User: The target is ribosome maturation factor RimM: MADDLGSADKLVRLGRIAGPHGVRGWIKVRSDTEPPEAILQYQPWLVGPDRREMRVADVAPKGRSLRIALEGIDDRNAAEALVGADIAVPRDRLPPLPQDRYYWADLVGCTVVTADERVLGEVVEMIETGANDVMRVRGDRERLVPFVPEIYVSSVDLEARRVEVNWDPEF

The starting minibinder is: MTFQEMLKVLKEQLERAKSKHQAQAVIDIIRPIVLYGKLSPEESLQAMRFFLKAQRKYEELAAQ

The predicted pose of the binder on its target:
């Protein structure tokens, strides 16, 4: 069956295992993503010609190369066996889409409510992340709510100073 | 908001997560910070490790 051979169309190579790092099975990864850490968001990785599913267990501090611990790879011999293997993922895991058209000044001060009219609090700050903006919502506790229409934000009524969110009030 | 303040709130939100959708909300915040954030090396490591933890929690909840 073609499903085993990537009949879901395409695998995208995101990097390669470049070498072992140390004696505990850590590896160096040459990432083809920009920035190099973007490769972490596409787990599980499909590694090598057999497309073995592998998950990242830990990362080392940022340095000259991306250094990774993989689940199940615990010694240098196991790491060395992976050297030269491509890291690929299905194309449908590729990056997210950009943001909406509301100004931050219009959103700060809005009351944030759930669909069943529970008040979570007030937007006190908008946080830039490089993708979707995030509302800092101050109520009984601080909440960070991504400003993503339809997924997390169901409506914005600037005249009423109200943002309705798809959010469990207990979360 | 400082990175440490944000990370504290995100950790608390992740602990409260009871569904894969709630874990995804945390992931949607931390992922771009890992990718595009102007973080110190120490902050970047913290962000990357938290991102891994959030992905693990999502997988656990998705398996329920």
């Amino acid at each position: 069956m073609a499903d085993d051979l990537g009949s879901a169309d395409k695998l995208v190579r995101l990097g390669r295992i470049a070498g072992p790092h140390g004696v505990r099975g850590w590896i160096k990864v040459r990432s083809d993503t920009e920035p190099p850490e973007a490769i972490l968001q596409y787990q599980p990785w499909l590694v090598g010609p057999d497309r073995r599913e592998m998950r990242v267990a830990d990362v080392a501090p940022k340095g000259r190369s991306l250094r990774i611990a993989l689940e199940g790879i615990d010694d240098r011999n196991a790491a060395e066996a992976l050297v030269g293997a491509d890291i690929a993922v299905p194309r449908d895991r590729l990056p997210p889409l950009p943001q909406d058209r509301y100004y931050w000044a219009d959103l700060v001060g809005c009351t944030v409510v759930t669909a069943d009219e529970r008040v979570l609090g007030e937007v006190v700050e908008m946080i830039e992340t490089g993708a979707n903006d995030v509302m800092r919502v101050r109520g009984d506790r601080e909440r960070l709510v991504p400003f993503v229409p339809e997924i997390y934000v169901s409506s914005v009524d600037l005249e009423a100073r109200r943002v309705e969110v798809n959010w469990d009030p207990e979360f | 908001m400082t990175f440490q303040e944000m990370l504290k709130v995100l950790k608390e939100q992740l602990e409260r997560a009871k569904s894969k959708h709630q874990a995804q909300a945390v992931i949607d915040i931390i992922r771009p910070i890992v990718l595009y954030g102007k973080l110190s090396p120490e902050e970047s490591l913290q962000a990357m490790r938290f991102f891994l933890k959030a992905q693990r929690k999502y997988e656990e909840l998705a398996a329920q």

Expert: All structures here are computer models, and the effects on binding are predicted from them, not measured.

User: What does the binder swap Q13K do in helix 1?

Expert: It scores far below the starting design. Q13 hydrogen-bonds to the backbone of target L144 and packs against R143, L144 and F171. With lysine, the complex cannot be modelled reliably, so the new contacts are unknown.

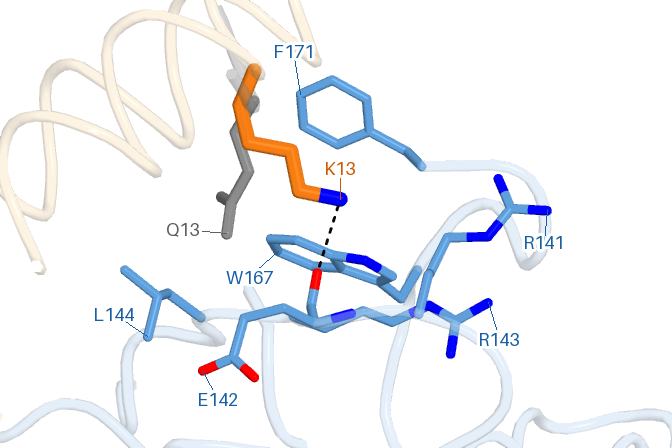
Q13K near target R143, L144 and F171, with the old side chain gray, the new one orange and target residues blue. Here and below, any dashes link polar atoms that lie close in one sampled model; the text goes by what most predictions agree on, which may be fewer bonds.

User: And arginine there, Q13R?

Expert: Predicted affinity is again much lower, with no dependable binding arrangement. Both replacements are longer than glutamine and positively charged, which may suit neither the backbone hydrogen bond nor the neighbouring target R143.

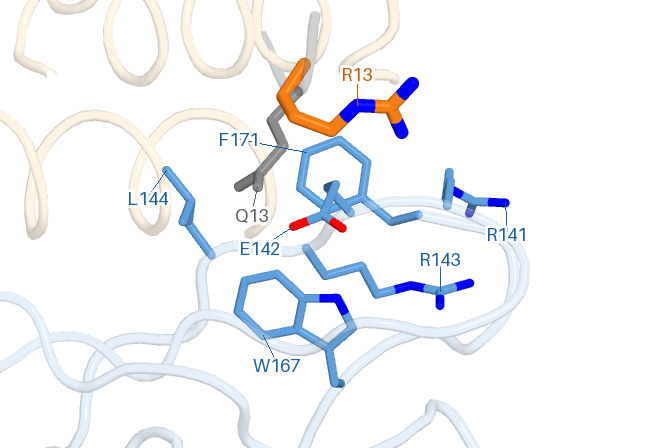
Q13R near target R143, L144 and F171.

User: How does A25D fare in helix 2?

Expert: It underperforms badly in silico. A25 sits against target Y152 and W167, and its backbone hydrogen-bonds to Y152. Aspartate yields no trustworthy model, plausibly because a larger, charged group fits poorly against those aromatic rings.

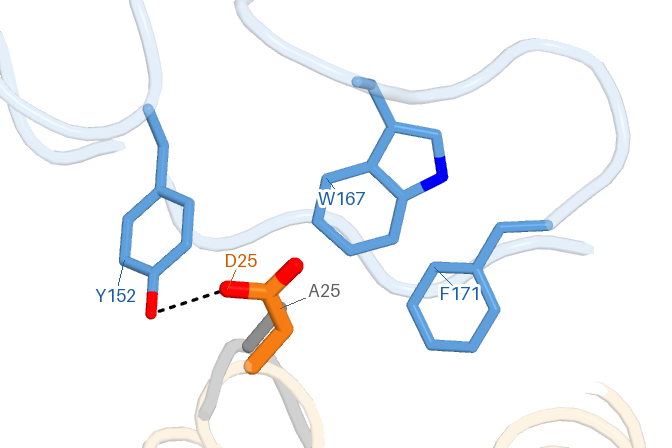
A25D near target Y152 and W167.

User: What about A54S, in helix 3?

Expert: This design scores above the start and becomes the incumbent. Neither alanine nor serine makes a lasting contact with the target, so the interface does not explain the gain.

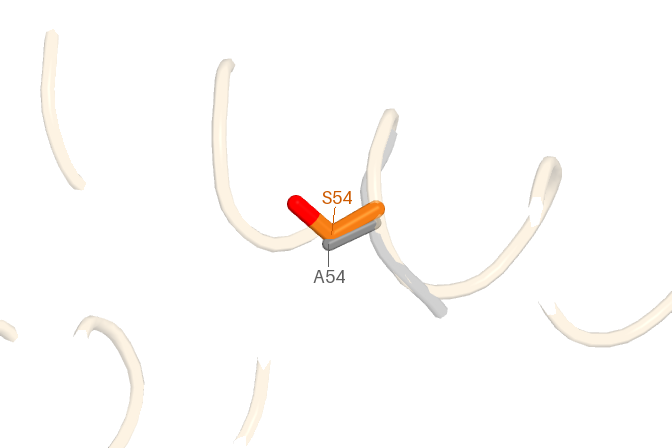
A54S, with no target residue close enough to draw.

User: What happens with M6K in helix 1?

Expert: Predicted affinity falls far below the incumbent's. M6 only grazes target L144, whereas lysine lies against target I127. Binder L35 and L45 also pick up contacts with target P35 and A60. Placing a charge beside the hydrophobic I127 may cost more than the added packing returns.

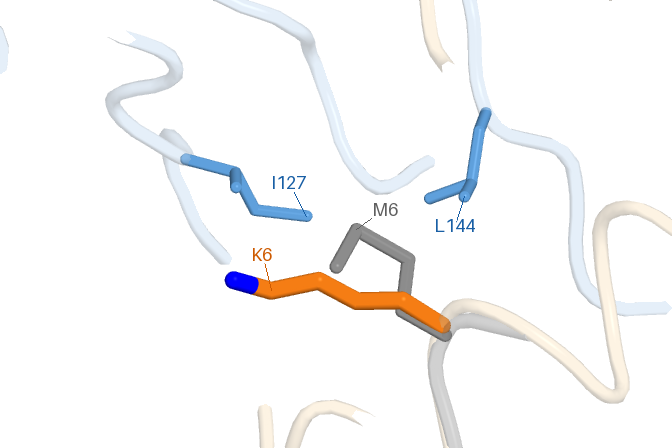
M6K near target I127 and L144, with the old binder overlaid on the new pose.

User: How about Q22M in helix 2?

Expert: It scores far below the incumbent. Q22 rests on target F171. Methionine keeps that contact and reaches W167 and D168, while binder M6 gains target I127. More contact is no guarantee of a gain: this spot beside the acidic D168 may prefer a polar side chain.

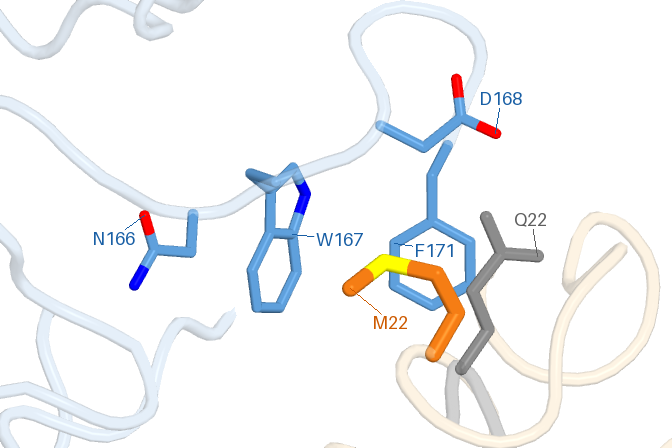
Q22M near target W167, D168 and F171.

User: R16 in helix 1 is close to a like charge on target R141. What does R16M do?

Expert: It underperforms the incumbent in silico. Methionine removes the like-charge pairing and still packs against target R141 and F171, so the contacts alone don't account for the loss. Arginine's charge or polarity may be useful here despite its neighbour.

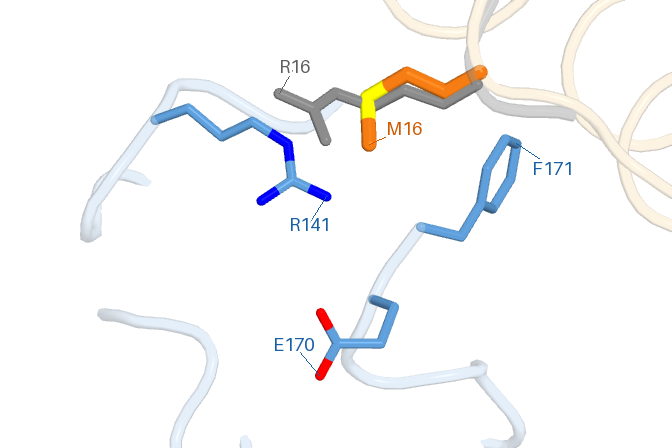
R16M near target R141, E170 and F171.

User: And H21F, in helix 2?

Expert: Predicted affinity is higher, and H21F joins A54S in the incumbent. Histidine has no consistent partner on the target, while phenylalanine leans on target Y152. Two aromatic rings can pack favourably, though that does not establish this contact as the cause.

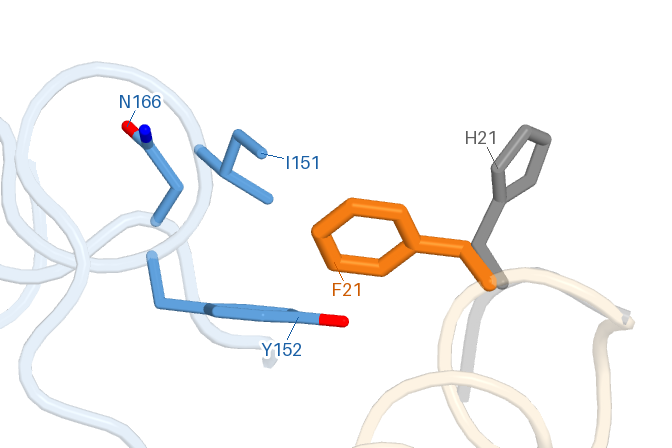
H21F near target I151, Y152 and N166.

User: What does Q24I do, a turn along that helix?

Expert: It scores below the incumbent. Both side chains only brush target Y152. Elsewhere, binder M1 loses its packing on target I127, and binder R56 gains a salt bridge to target E71 while approaching the like-charged R55. Isoleucine adds hydrophobic surface with little to bury it against, which may contribute.

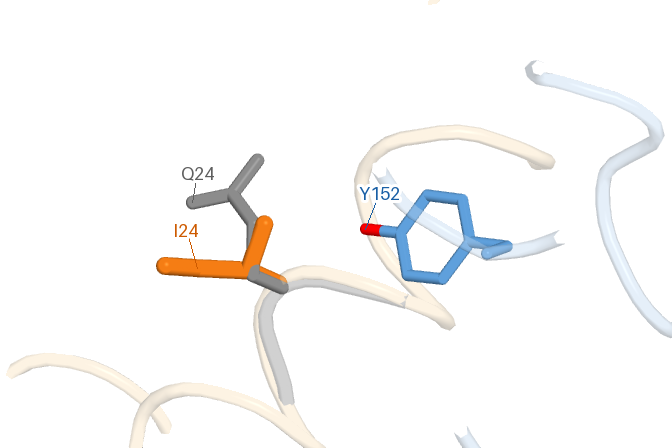
Q24I near target Y152, with the old binder overlaid on the new pose.

User: How does L35I do, further along helix 2?

Expert: It outperforms the incumbent in silico and is carried forward. In these models, neither leucine nor isoleucine touches the target consistently, leaving the gain unexplained by contacts.

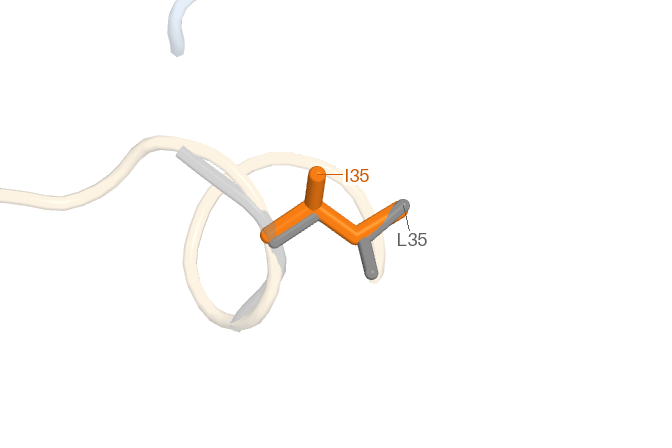
L35I, with no target residue within drawing range.

User: What about M48R in helix 3?

Expert: Predicted affinity rises, so the incumbent takes on this swap too. M48 packs on target L40 and V59 in the starting model but has no stable contact by this stage, and neither does arginine. A charged residue may simply suit a position away from the interface.

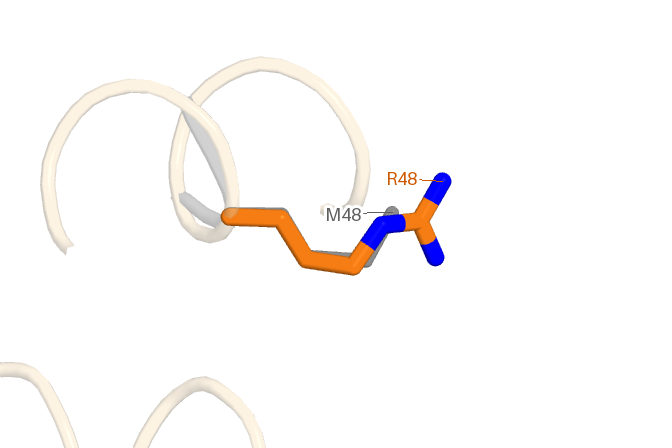
M48R, with no target residue near enough to show.

User: What happens when the proline in helix 2 is swapped, as in P32I?

Expert: The design scores far below the incumbent. Isoleucine packs against target T129 and A131 just as proline does, but binder I33 loses T129, while binder M6 gains target L144. Proline's compact ring, or the bend it can give a helix, may help seat this stretch against the target loop.

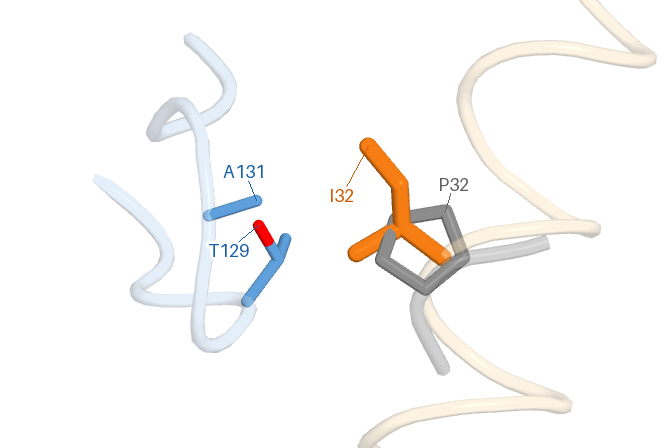
P32I near target T129 and A131.

User: Back in helix 1, what does Q13W do?

Expert: Predicted affinity is far lower. Tryptophan keeps target L144 and F171 and adds R143 and W167, but gives up the hydrogen bond to the L144 backbone. Binder V9 loses target E142 and R143, and binder R16 stops packing on target R141, although binder Q22 gains a hydrogen bond to target D168. Together with lysine and arginine, this suggests the site needs glutamine's size and hydrogen-bonding geometry.

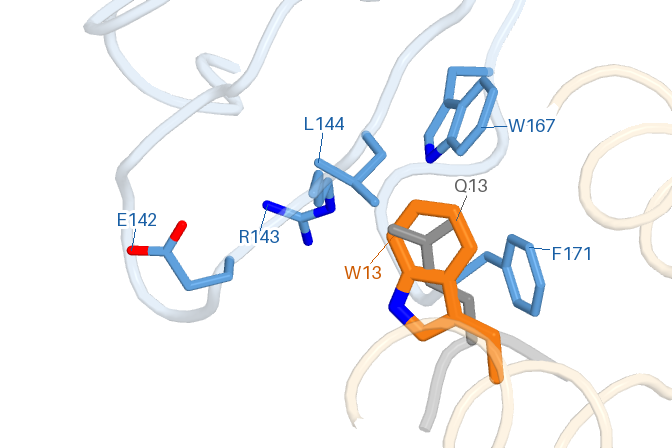
Q13W near target R143, L144, W167 and F171.

User: And P32T?

Expert: It underperforms the incumbent in silico, though less severely than P32I. Threonine also retains target T129 and A131. Since both replacements keep those partners and still lose ground, proline's shape or backbone constraint seems to be what matters.

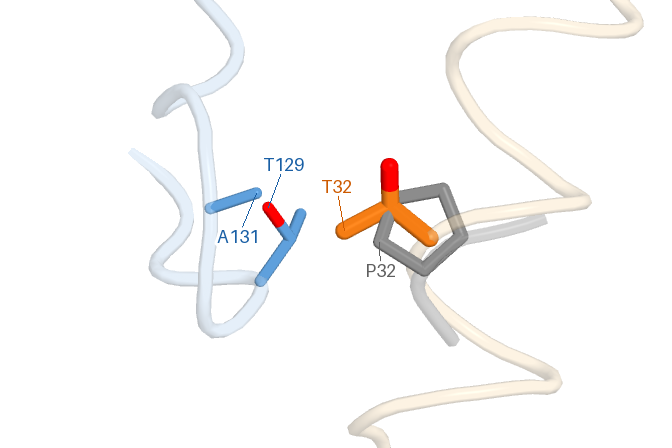
P32T near target T129 and A131.

User: How does F21E compare?

Expert: It scores about level with the incumbent, which keeps F21. Phenylalanine by now only skims target Y152, and glutamate has no regular contact. That casts doubt on ring packing as the reason H21F helps.

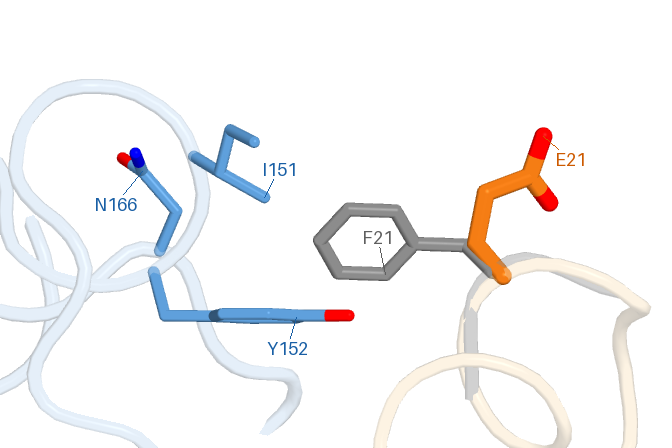
F21E near target I151, Y152 and N166.

User: What about V34L in helix 2?

Expert: Predicted affinity is essentially unchanged, and V34 stays. Neither residue engages the target steadily, so a slightly larger hydrophobic side chain seems to matter little here.

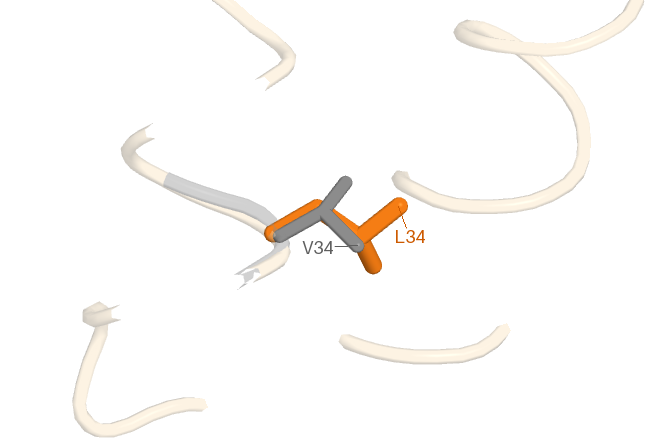
V34L, with no target residue close enough to appear.

User: What does R16K do?

Expert: It roughly matches the incumbent in silico, so R16 remains. Lysine preserves the packing on target R141 and F171, along with the like charge near R141. Methionine packs on the same residues but scores lower, suggesting that a positive charge helps, perhaps through the nearby target E170.

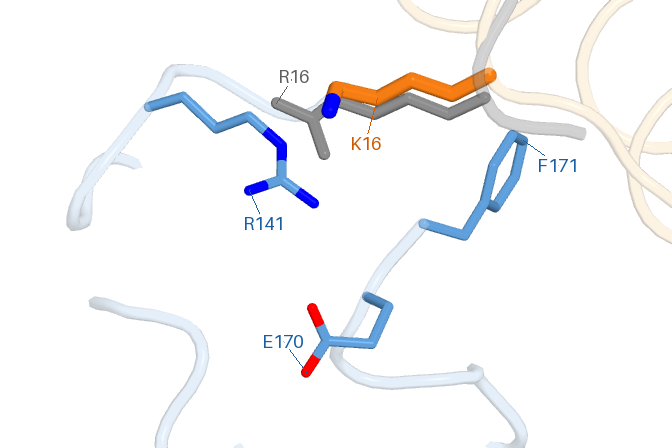
R16K near target R141, E170 and F171.

User: And F21L?

Expert: It scores about the same as the incumbent and is not adopted. Leucine loses the faint touch on target Y152. With aromatic, acidic and aliphatic residues all comparable, the earlier gain may owe more to removing histidine than to any new contact.

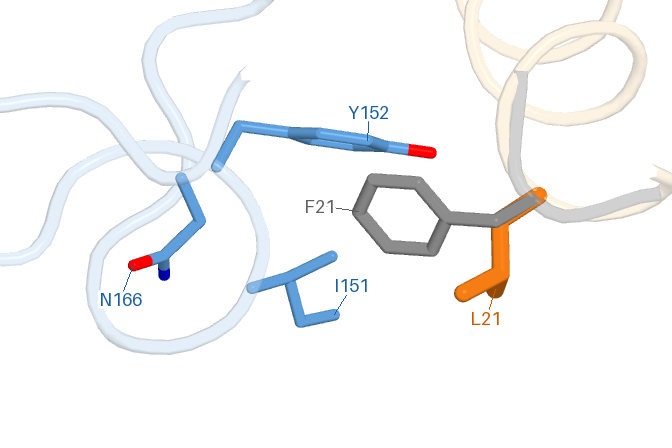
F21L near target I151, Y152 and N166.

User: Which design comes out best overall?

Expert: The one carrying H21F/L35I/M48R/A54S, whose predicted affinity is far higher than the start's and whose interface is modelled with confidence. Its sequence is: MTFQEMLKVLKEQLERAKSKFQAQAVIDIIRPIVIYGKLSPEESLQARRFFLKSQRKYEELAAQ

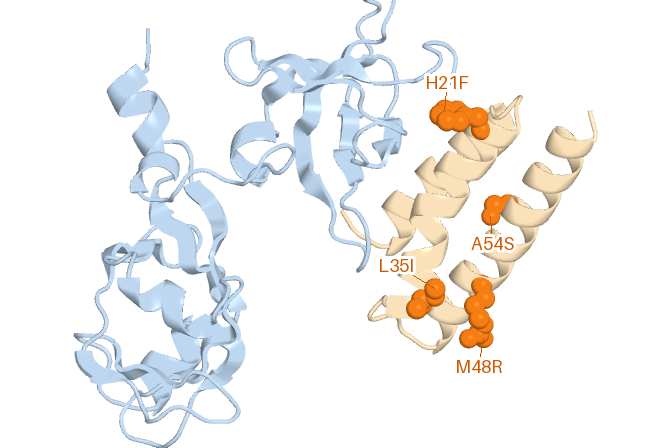
The final complex, with the target pale blue, the binder pale orange and side chains that differ from the start as orange spheres.

User: What does this target want from a binder?

Expert: The predictions favor an interface carried by helices 1 and 2, without the helix 3 contacts of the starting model. Binder M1, V9, L10 and I29 surround target L144 with hydrophobic side chains, and binder D28 hydrogen-bonds to target Y152, though none of these is tested by a swap.

Among the tested binder positions, the models prefer glutamine at 13 for the target's L144 backbone, a small alanine at 25 against Y152 and W167, and proline at 32 against T129 and A131. They also favor arginine or lysine at 16, glutamine over methionine at 22 and over isoleucine at 24, and methionine over lysine at 6.

The swaps to avoid are those that bring bulk or charge to 13 or 25, replace the proline, or trade those polar residues for hydrophobic ones, even when contacts increase. The predicted gains come from positions 21, 35, 48 and 54, which end up with little or no target contact, so the models favor preserving the central contacts and varying the residues around them.